Target: a bacterial OmpA family protein

Target sequence: MKKVNTSAKNIFFVTGSAKLQPKSFKALNEVAAILKEDANLKLDIEGHTDNTGTDKINVPLSQNRAKSVFDYLVNKGGIDAGRLSSEGYGSSKPVADNKTAKGRGLNRRVEMKLKYY

Starting binder sequence: SEEESEEELSEEENRRRKRREYARDMMELRGQYLEMKAARALSPGTEEERESDREFERNYFEALGEFLEYMRRQ

The two are predicted to dock like this:
Amino acid sequence: MKKVNTSAKNIFFVTGSAKLQPKSFKALNEVAAILKEDANLKLDIEGHTDNTGTDKINVPLSQNRAKSVFDYLVNKGGIDAGRLSSEGYGSSKPVADNKTAKGRGLNRRVEMKLKYY
Amino acid sequence: SEEESEEELSEEENRRRKRREYARDMMELRGQYLEMKAARALSPGTEEERESDREFERNYFEALGEFLEYMRRQ
Repeated sequence: MKKVNTSAKNIFFVTGSAKLQPKSFKALNEVAAILKEDANLKLDIEGHTDNTGTDKINVPLSQNRAKSVFDYLVNKGGIDAGRLSSEGYGSSKPVADNKTAKGRGLNRRVEMKLKYY
Repeated sequence: SEEESEEELSEEENRRRKRREYARDMMELRGQYLEMKAARALSPGTEEERESDREFERNYFEALGEFLEYMRRQ
């Protein structure tokens, strides 16, 4: 009936770039299909980094990666831009321990949060 | 002591990894900066876009300065 979901995972970028790797497209197309099935859903796209470097680097990097996902959903997914938002948070919202390689990898992520309006 | 030697090796491995990742991230930011400059060479943009570009440019060169200082101390 209603649903609040954690957004899809497994979004991958070309090393050192905000360009999406093709293996990300399946997950993004699935998110697009969910959005098309329920016109009342909106999606918040959040970019995140690990704690390497400073906010002056991390915030724009995370914003640009979130924007790449945004652009894919609009241009390839056919989703109205008004239903999407993108924001970069840099390293401010870690989900794992930045002291380990595994934790840093988990922190370098794009989150997609479905919202019901 | 052996504990101190193990701690130093762990910290050195962490420093090397941070240097690599910081440099990679800085190069990605440089790419964003160059794309911004190329876009404005082709089209002037709105006043809001130009103001945003100036802010990005200021932040970019501050980030570059911090990065170069970090690397100098390593």

All structures and outcomes here are computed, not measured, with each effect resting on a model's prediction of the interface.

## Design 1

Problem: What does Leu29→Pro + Gln32→Asn do in the binder's first helix?

Solution: It ranks far worse than the start, and the model cannot place it reliably. Leu29 originally rests against target Ile57, Pro60 and Leu61, while Gln32 hydrogen-bonds to Pro60's backbone. Proline may disrupt the helix and asparagine may fall short, but their effects cannot be separated.

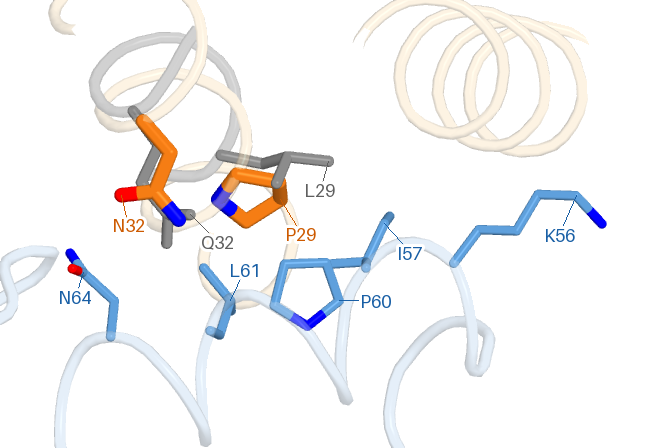
Leu29→Pro + Gln32→Asn overlaid on the earlier pose near Ile57, Pro60 and Leu61, with old side chains gray, new ones orange and target residues blue. Dashes in these pictures mark polar contacts in a single prediction; the description keeps to bonds found in a majority of the models.

## Design 2

Problem: How does Lys18→Ile fare in the same helix?

Solution: It is predicted to impair binding greatly, leaving the pose uncertain. Lys18 only grazes target Thr52, so its contacts do not explain the drop.

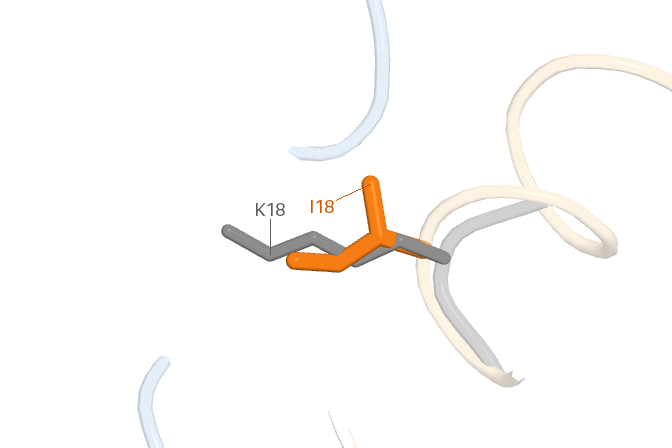
Lys18→Ile overlaid on the earlier pose, with no target residue close enough to draw.

## Design 3

Problem: What follows from Leu29→Met + Glu62→Ala, one in each binder helix?

Solution: The pair ranks far lower, without a dependable pose. Flexible methionine may fit the target's hydrophobic patch less snugly than leucine, or alanine may forfeit Glu62's contact with target Lys56.

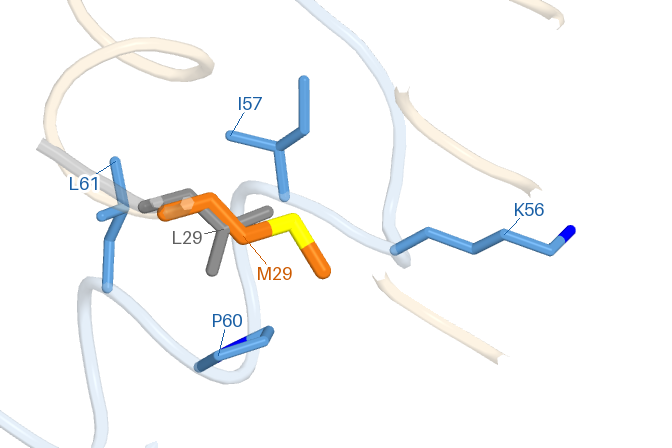
Leu29→Met overlaid on the earlier pose near Lys56, Ile57, Pro60 and Leu61.

## Design 4

Problem: What is the effect of Arg17→Tyr in the first helix?

Solution: It is expected to hurt badly, and no convincing complex emerges. Arg17 lies against target Arg104 despite their shared positive charge. Removing that repulsion is not enough; perhaps the rigid ring fits poorly.

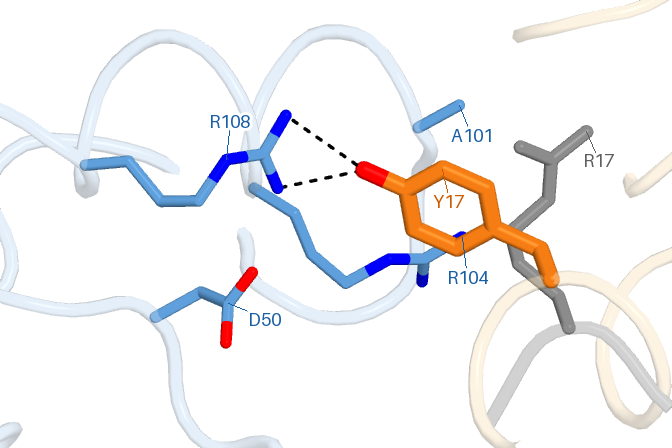
Arg17→Tyr near Asp50, Ala101, Arg104 and Arg108.

## Design 5

Problem: Where does the first-helix substitution Glu28→Ser rank?

Solution: It ranks far worse, with its placement unresolved. Glu28 lies along target Gly16, Ser17 and Leu61, hydrogen-bonds to Ser17's backbone and forms a salt bridge with Arg65. Short, neutral serine probably cannot replace this anchor.

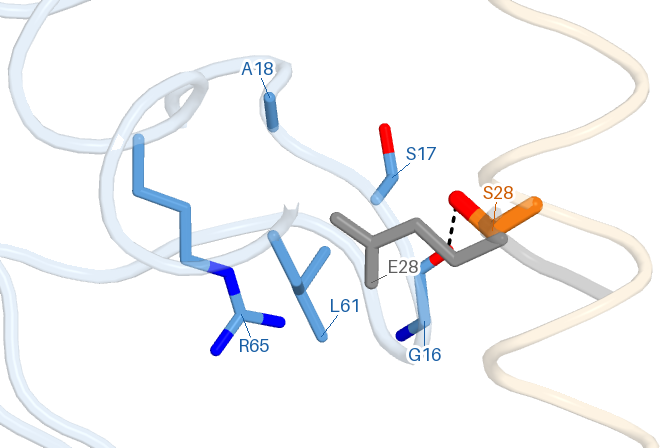
Glu28→Ser near Gly16, Ser17, Leu61 and Arg65.

## Design 6

Problem: What does Glu21→Arg do in the first helix?

Solution: It is predicted to improve binding greatly and becomes the running best. Glu21 forms a salt bridge with target Arg104 but sits near negatively charged Asp50. Arginine keeps the hydrogen bond to target Thr52 and lies against Arg104, while binder Arg17 no longer crowds that charge. Relieving the repulsion with Asp50 plausibly outweighs losing the salt bridge.

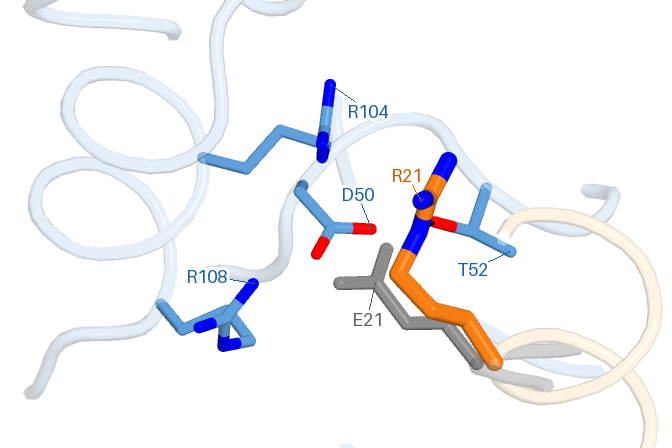
Glu21→Arg near Asp50, Thr52, Arg104 and Arg108.

## Design 7

Problem: How does Lys18→Arg + Arg21→Asp compare with the running best?

Solution: It ranks lower and is dropped. Arg18 hydrogen-bonds to target Asn51 and Asn98's backbone but approaches positive Arg104. Asp21 pairs with target Arg108, yet loses Thr52 and puts negative charge beside Asp50 again. Either substitution could be responsible.

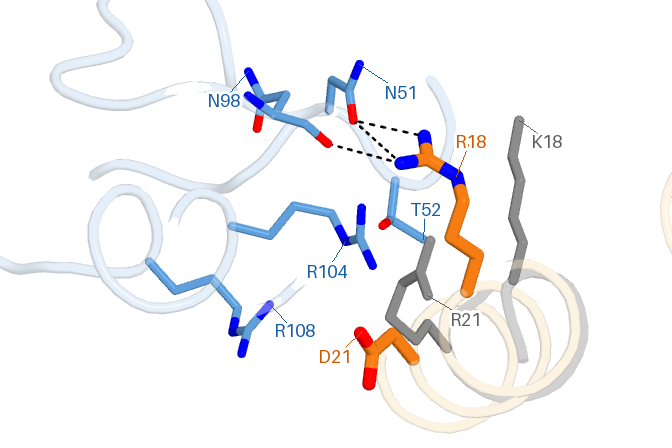
Lys18→Arg + Arg21→Asp near Asn51, Thr52, Asn98, Arg104 and Arg108.

## Design 8

Problem: What comes of Glu6→Asp + Asp25→Asn, both in the first helix?

Solution: The pair ranks better and is carried forward. Asp6 keeps the salt bridge to target Arg104, trading contact with Ala101 for packing and a backbone hydrogen bond with Lys99. Asn25 still touches target Leu61 but carries no charge to repel Asp50. Both may contribute, despite contacts lost with target Gly16 and Ala18.

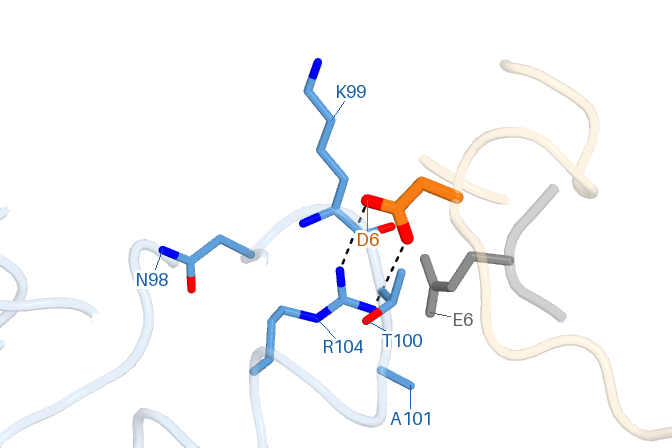
Glu6→Asp near Lys99, Ala101 and Arg104.

## Design 9

Problem: How does the first helix respond to Met27→Ala + Arg30→Lys?

Solution: The design ranks worse and is set aside. Neither position touches the target consistently, before or after. Binder Ala63 gains contact with target Ile57, while binder Asn59 loses its hydrogen bond to Lys56's backbone, suggesting an indirect effect.

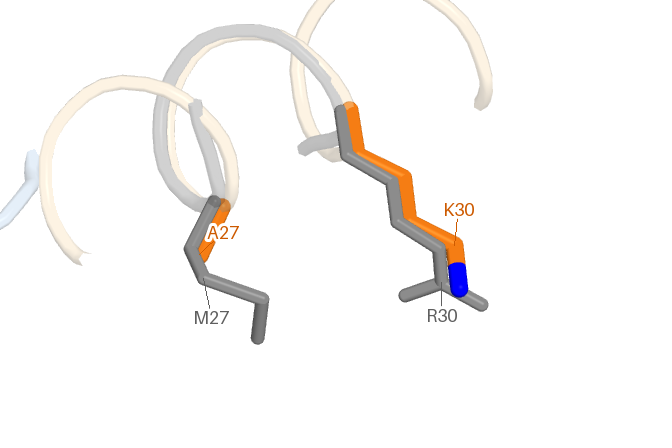
Met27→Ala + Arg30→Lys, with no target residue close enough to draw.

## Design 10

Problem: What happens with Leu29→Gly?

Solution: It is predicted to impair binding severely, and the model finds no trustworthy pose. Glycine has no side chain to cover target Ile57, Pro60 and Leu61, and it tends to loosen helices. This lone substitution supports a central role for leucine.

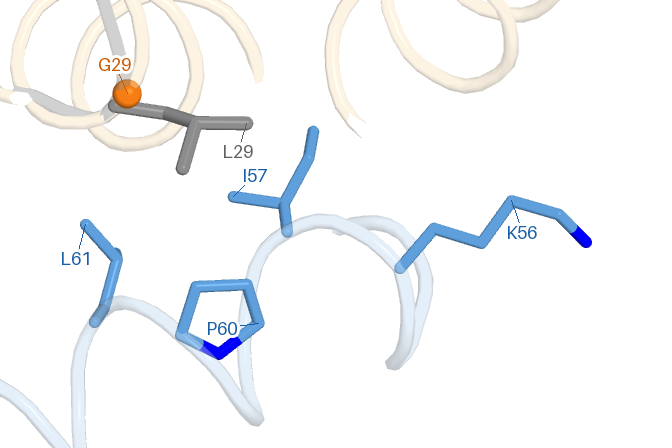
Leu29→Gly overlaid on the earlier pose near Ile57, Pro60 and Leu61.

## Design 11

Problem: How does Asp6→Glu + Glu66→Asp, spanning both helices, fare?

Solution: It ranks far lower. Glu6 loses steady contact with target Lys99 and Arg104. Shorter Asp66 keeps the salt bridge to target Lys56 but loses packing there and the hydrogen bond to Thr54. Binder Arg21 also gives up its bond to Thr52. Charges are unchanged, so side-chain length probably matters at one or both positions.

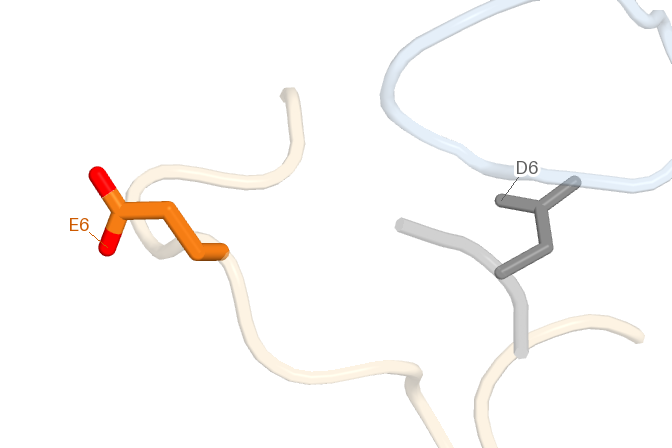
Asp6→Glu with the old binder overlaid on the new pose and no target residue close enough to draw.

## Design 12

Problem: What does Tyr22→Val + Ala63→Ser do across the two helices?

Solution: It is expected to hurt greatly, and the pose becomes unreliable. Tyr22 covers target Gly53 and Ile57, and Ala63 touches Lys56. Valine probably covers less surface, while serine adds polarity to a close contact; neither is tested alone.

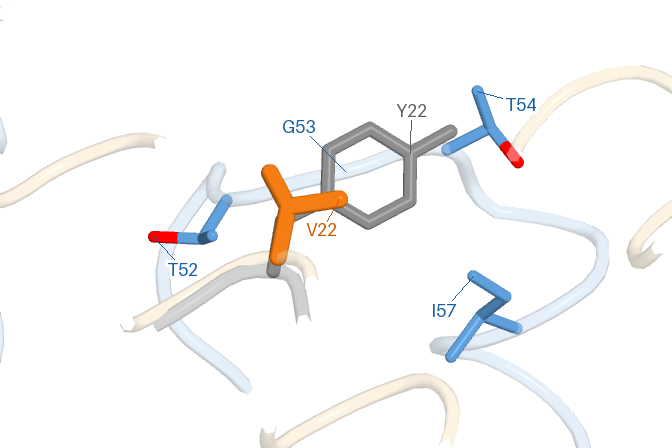
Tyr22→Val overlaid on the earlier pose near Thr52, Gly53 and Ile57.

## Design 13

Problem: Where does Ser1→Gly + Arg21→Glu rank?

Solution: It ranks far worse. The binder's first residue has no steady target contact either way. Glu21 regains the salt bridge to target Arg104, but the like-charge pairings return: Glu21 with target Asp50, and binder Arg17 with Arg104. Since this reverses design 6, position 21 is the likely cause.

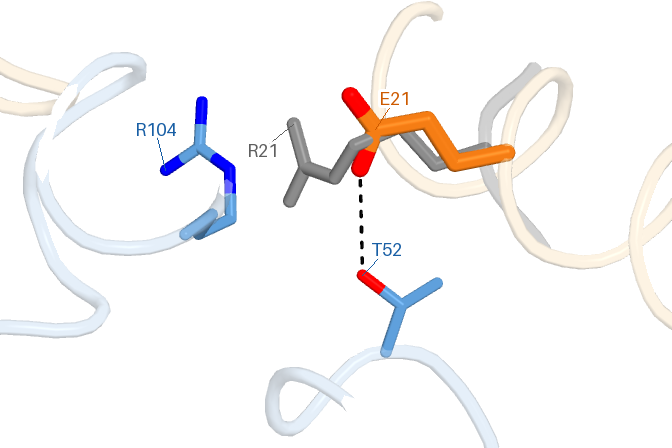
Arg21→Glu near Thr52 and Arg104.

## Design 14

Problem: What is the effect of Lys18→Ile + Gln32→Met in the first helix?

Solution: The pair is predicted to improve binding and becomes the running best. Met32 gives up glutamine's hydrogen bond but spreads over target Pro60, Leu61 and Asn64, suiting that largely nonpolar surface. Ile18, unlike the barely engaged lysine, rests against target Arg104. Binder Asn14 now hydrogen-bonds to Arg104, Arg21 meets target Arg108, and Asp6 loses its contacts. Lys18→Ile alone ranked far worse in design 2, so its effect apparently depends on the surrounding sequence, or Met32 compensates.

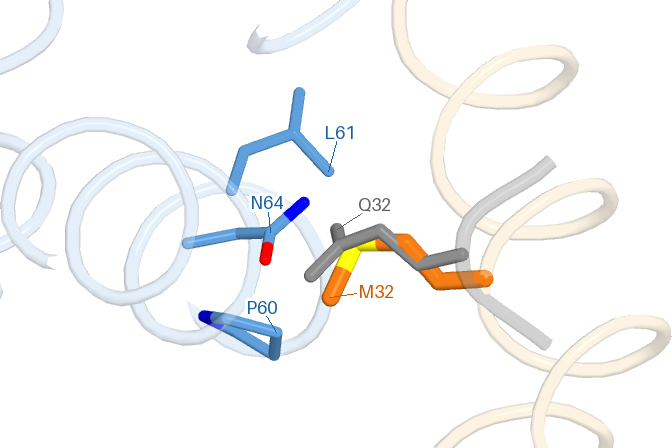
Gln32→Met near Pro60, Leu61 and Asn64.

## Design 15

Problem: How does Asn59→Lys fare in the second helix?

Solution: It ranks lower and is not kept. Asn59 touches target Lys56 and hydrogen-bonds to its backbone, whereas lysine makes no lasting contact. A new salt bridge from binder Glu62 to Lys56 apparently does not make up the loss.

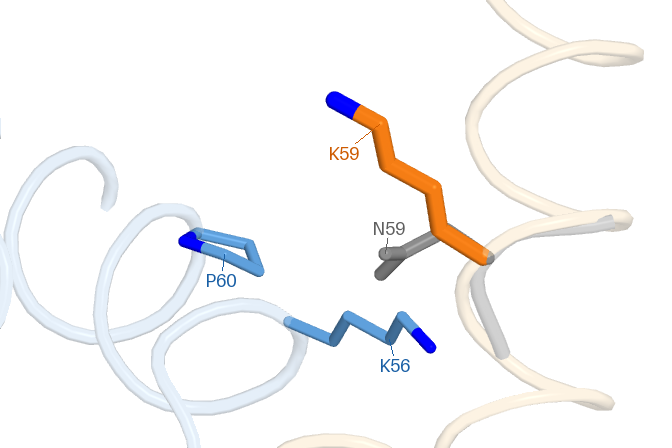
Asn59→Lys near Lys56 and Pro60.

## Design 16

Problem: What follows from Tyr22→Gln + Asn59→Asp?

Solution: It is expected to hurt greatly, and the binder shifts on the target. Gln22 keeps target Gly53 but loses tyrosine's contacts with Thr52 and Ile57. Asp59 leaves target Lys56 for Pro60. Binder Asp6 regains its contacts, but Asn14 and Ile18 lose Arg104, and Glu28 loses its bond to Ser17. Either substitution could drive the shift.

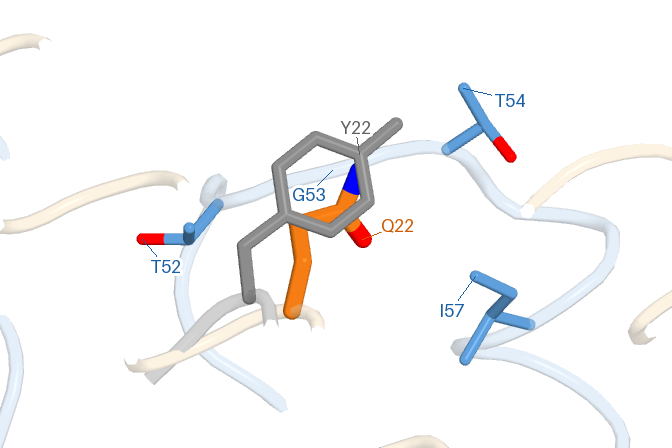
Tyr22→Gln near Thr52, Gly53 and Ile57.

## What this target wants

Design 14 is the overall best and ranks far higher than the start, carrying Glu6→Asp + Lys18→Ile + Glu21→Arg + Asp25→Asn + Gln32→Met.

Final binder sequence: SEEESDEELSEEENRRRIRRRYARNMMELRGMYLEMKAARALSPGTEEERESDREFERNYFEALGEFLEYMRRQ

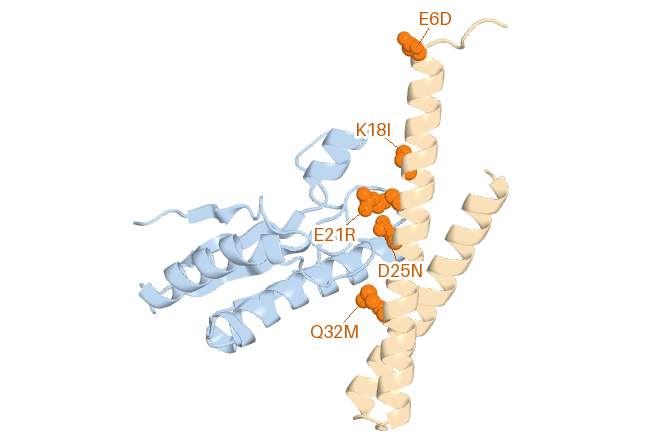
The final complex, with the target pale blue, the binder pale orange and side chains that differ from the start as orange spheres.

The predictions favor hydrophobic coverage of target Ile57, Pro60 and Leu61 by binder Tyr22, Met26, Leu29 and Met32. Every design replacing Leu29 or Tyr22 ranks far worse, though usually with a second substitution present.

Around this core, they favor polar side chains with the right reach: binder Glu28 for target Ser17 and Arg65, Asn59 for Lys56's backbone, and Glu66 for Thr54 and Lys56. Near target Asp50, they favor binder Arg21 and, less certainly, neutral Asn25. Binder Asn14 and Ile18 meet target Arg104, though isoleucine's value appears to depend on context.

The predictions argue against an acidic residue at binder position 21, even when it gains a salt bridge, and against tyrosine at 17, lysine at 59, or shortening Glu28 or Leu29.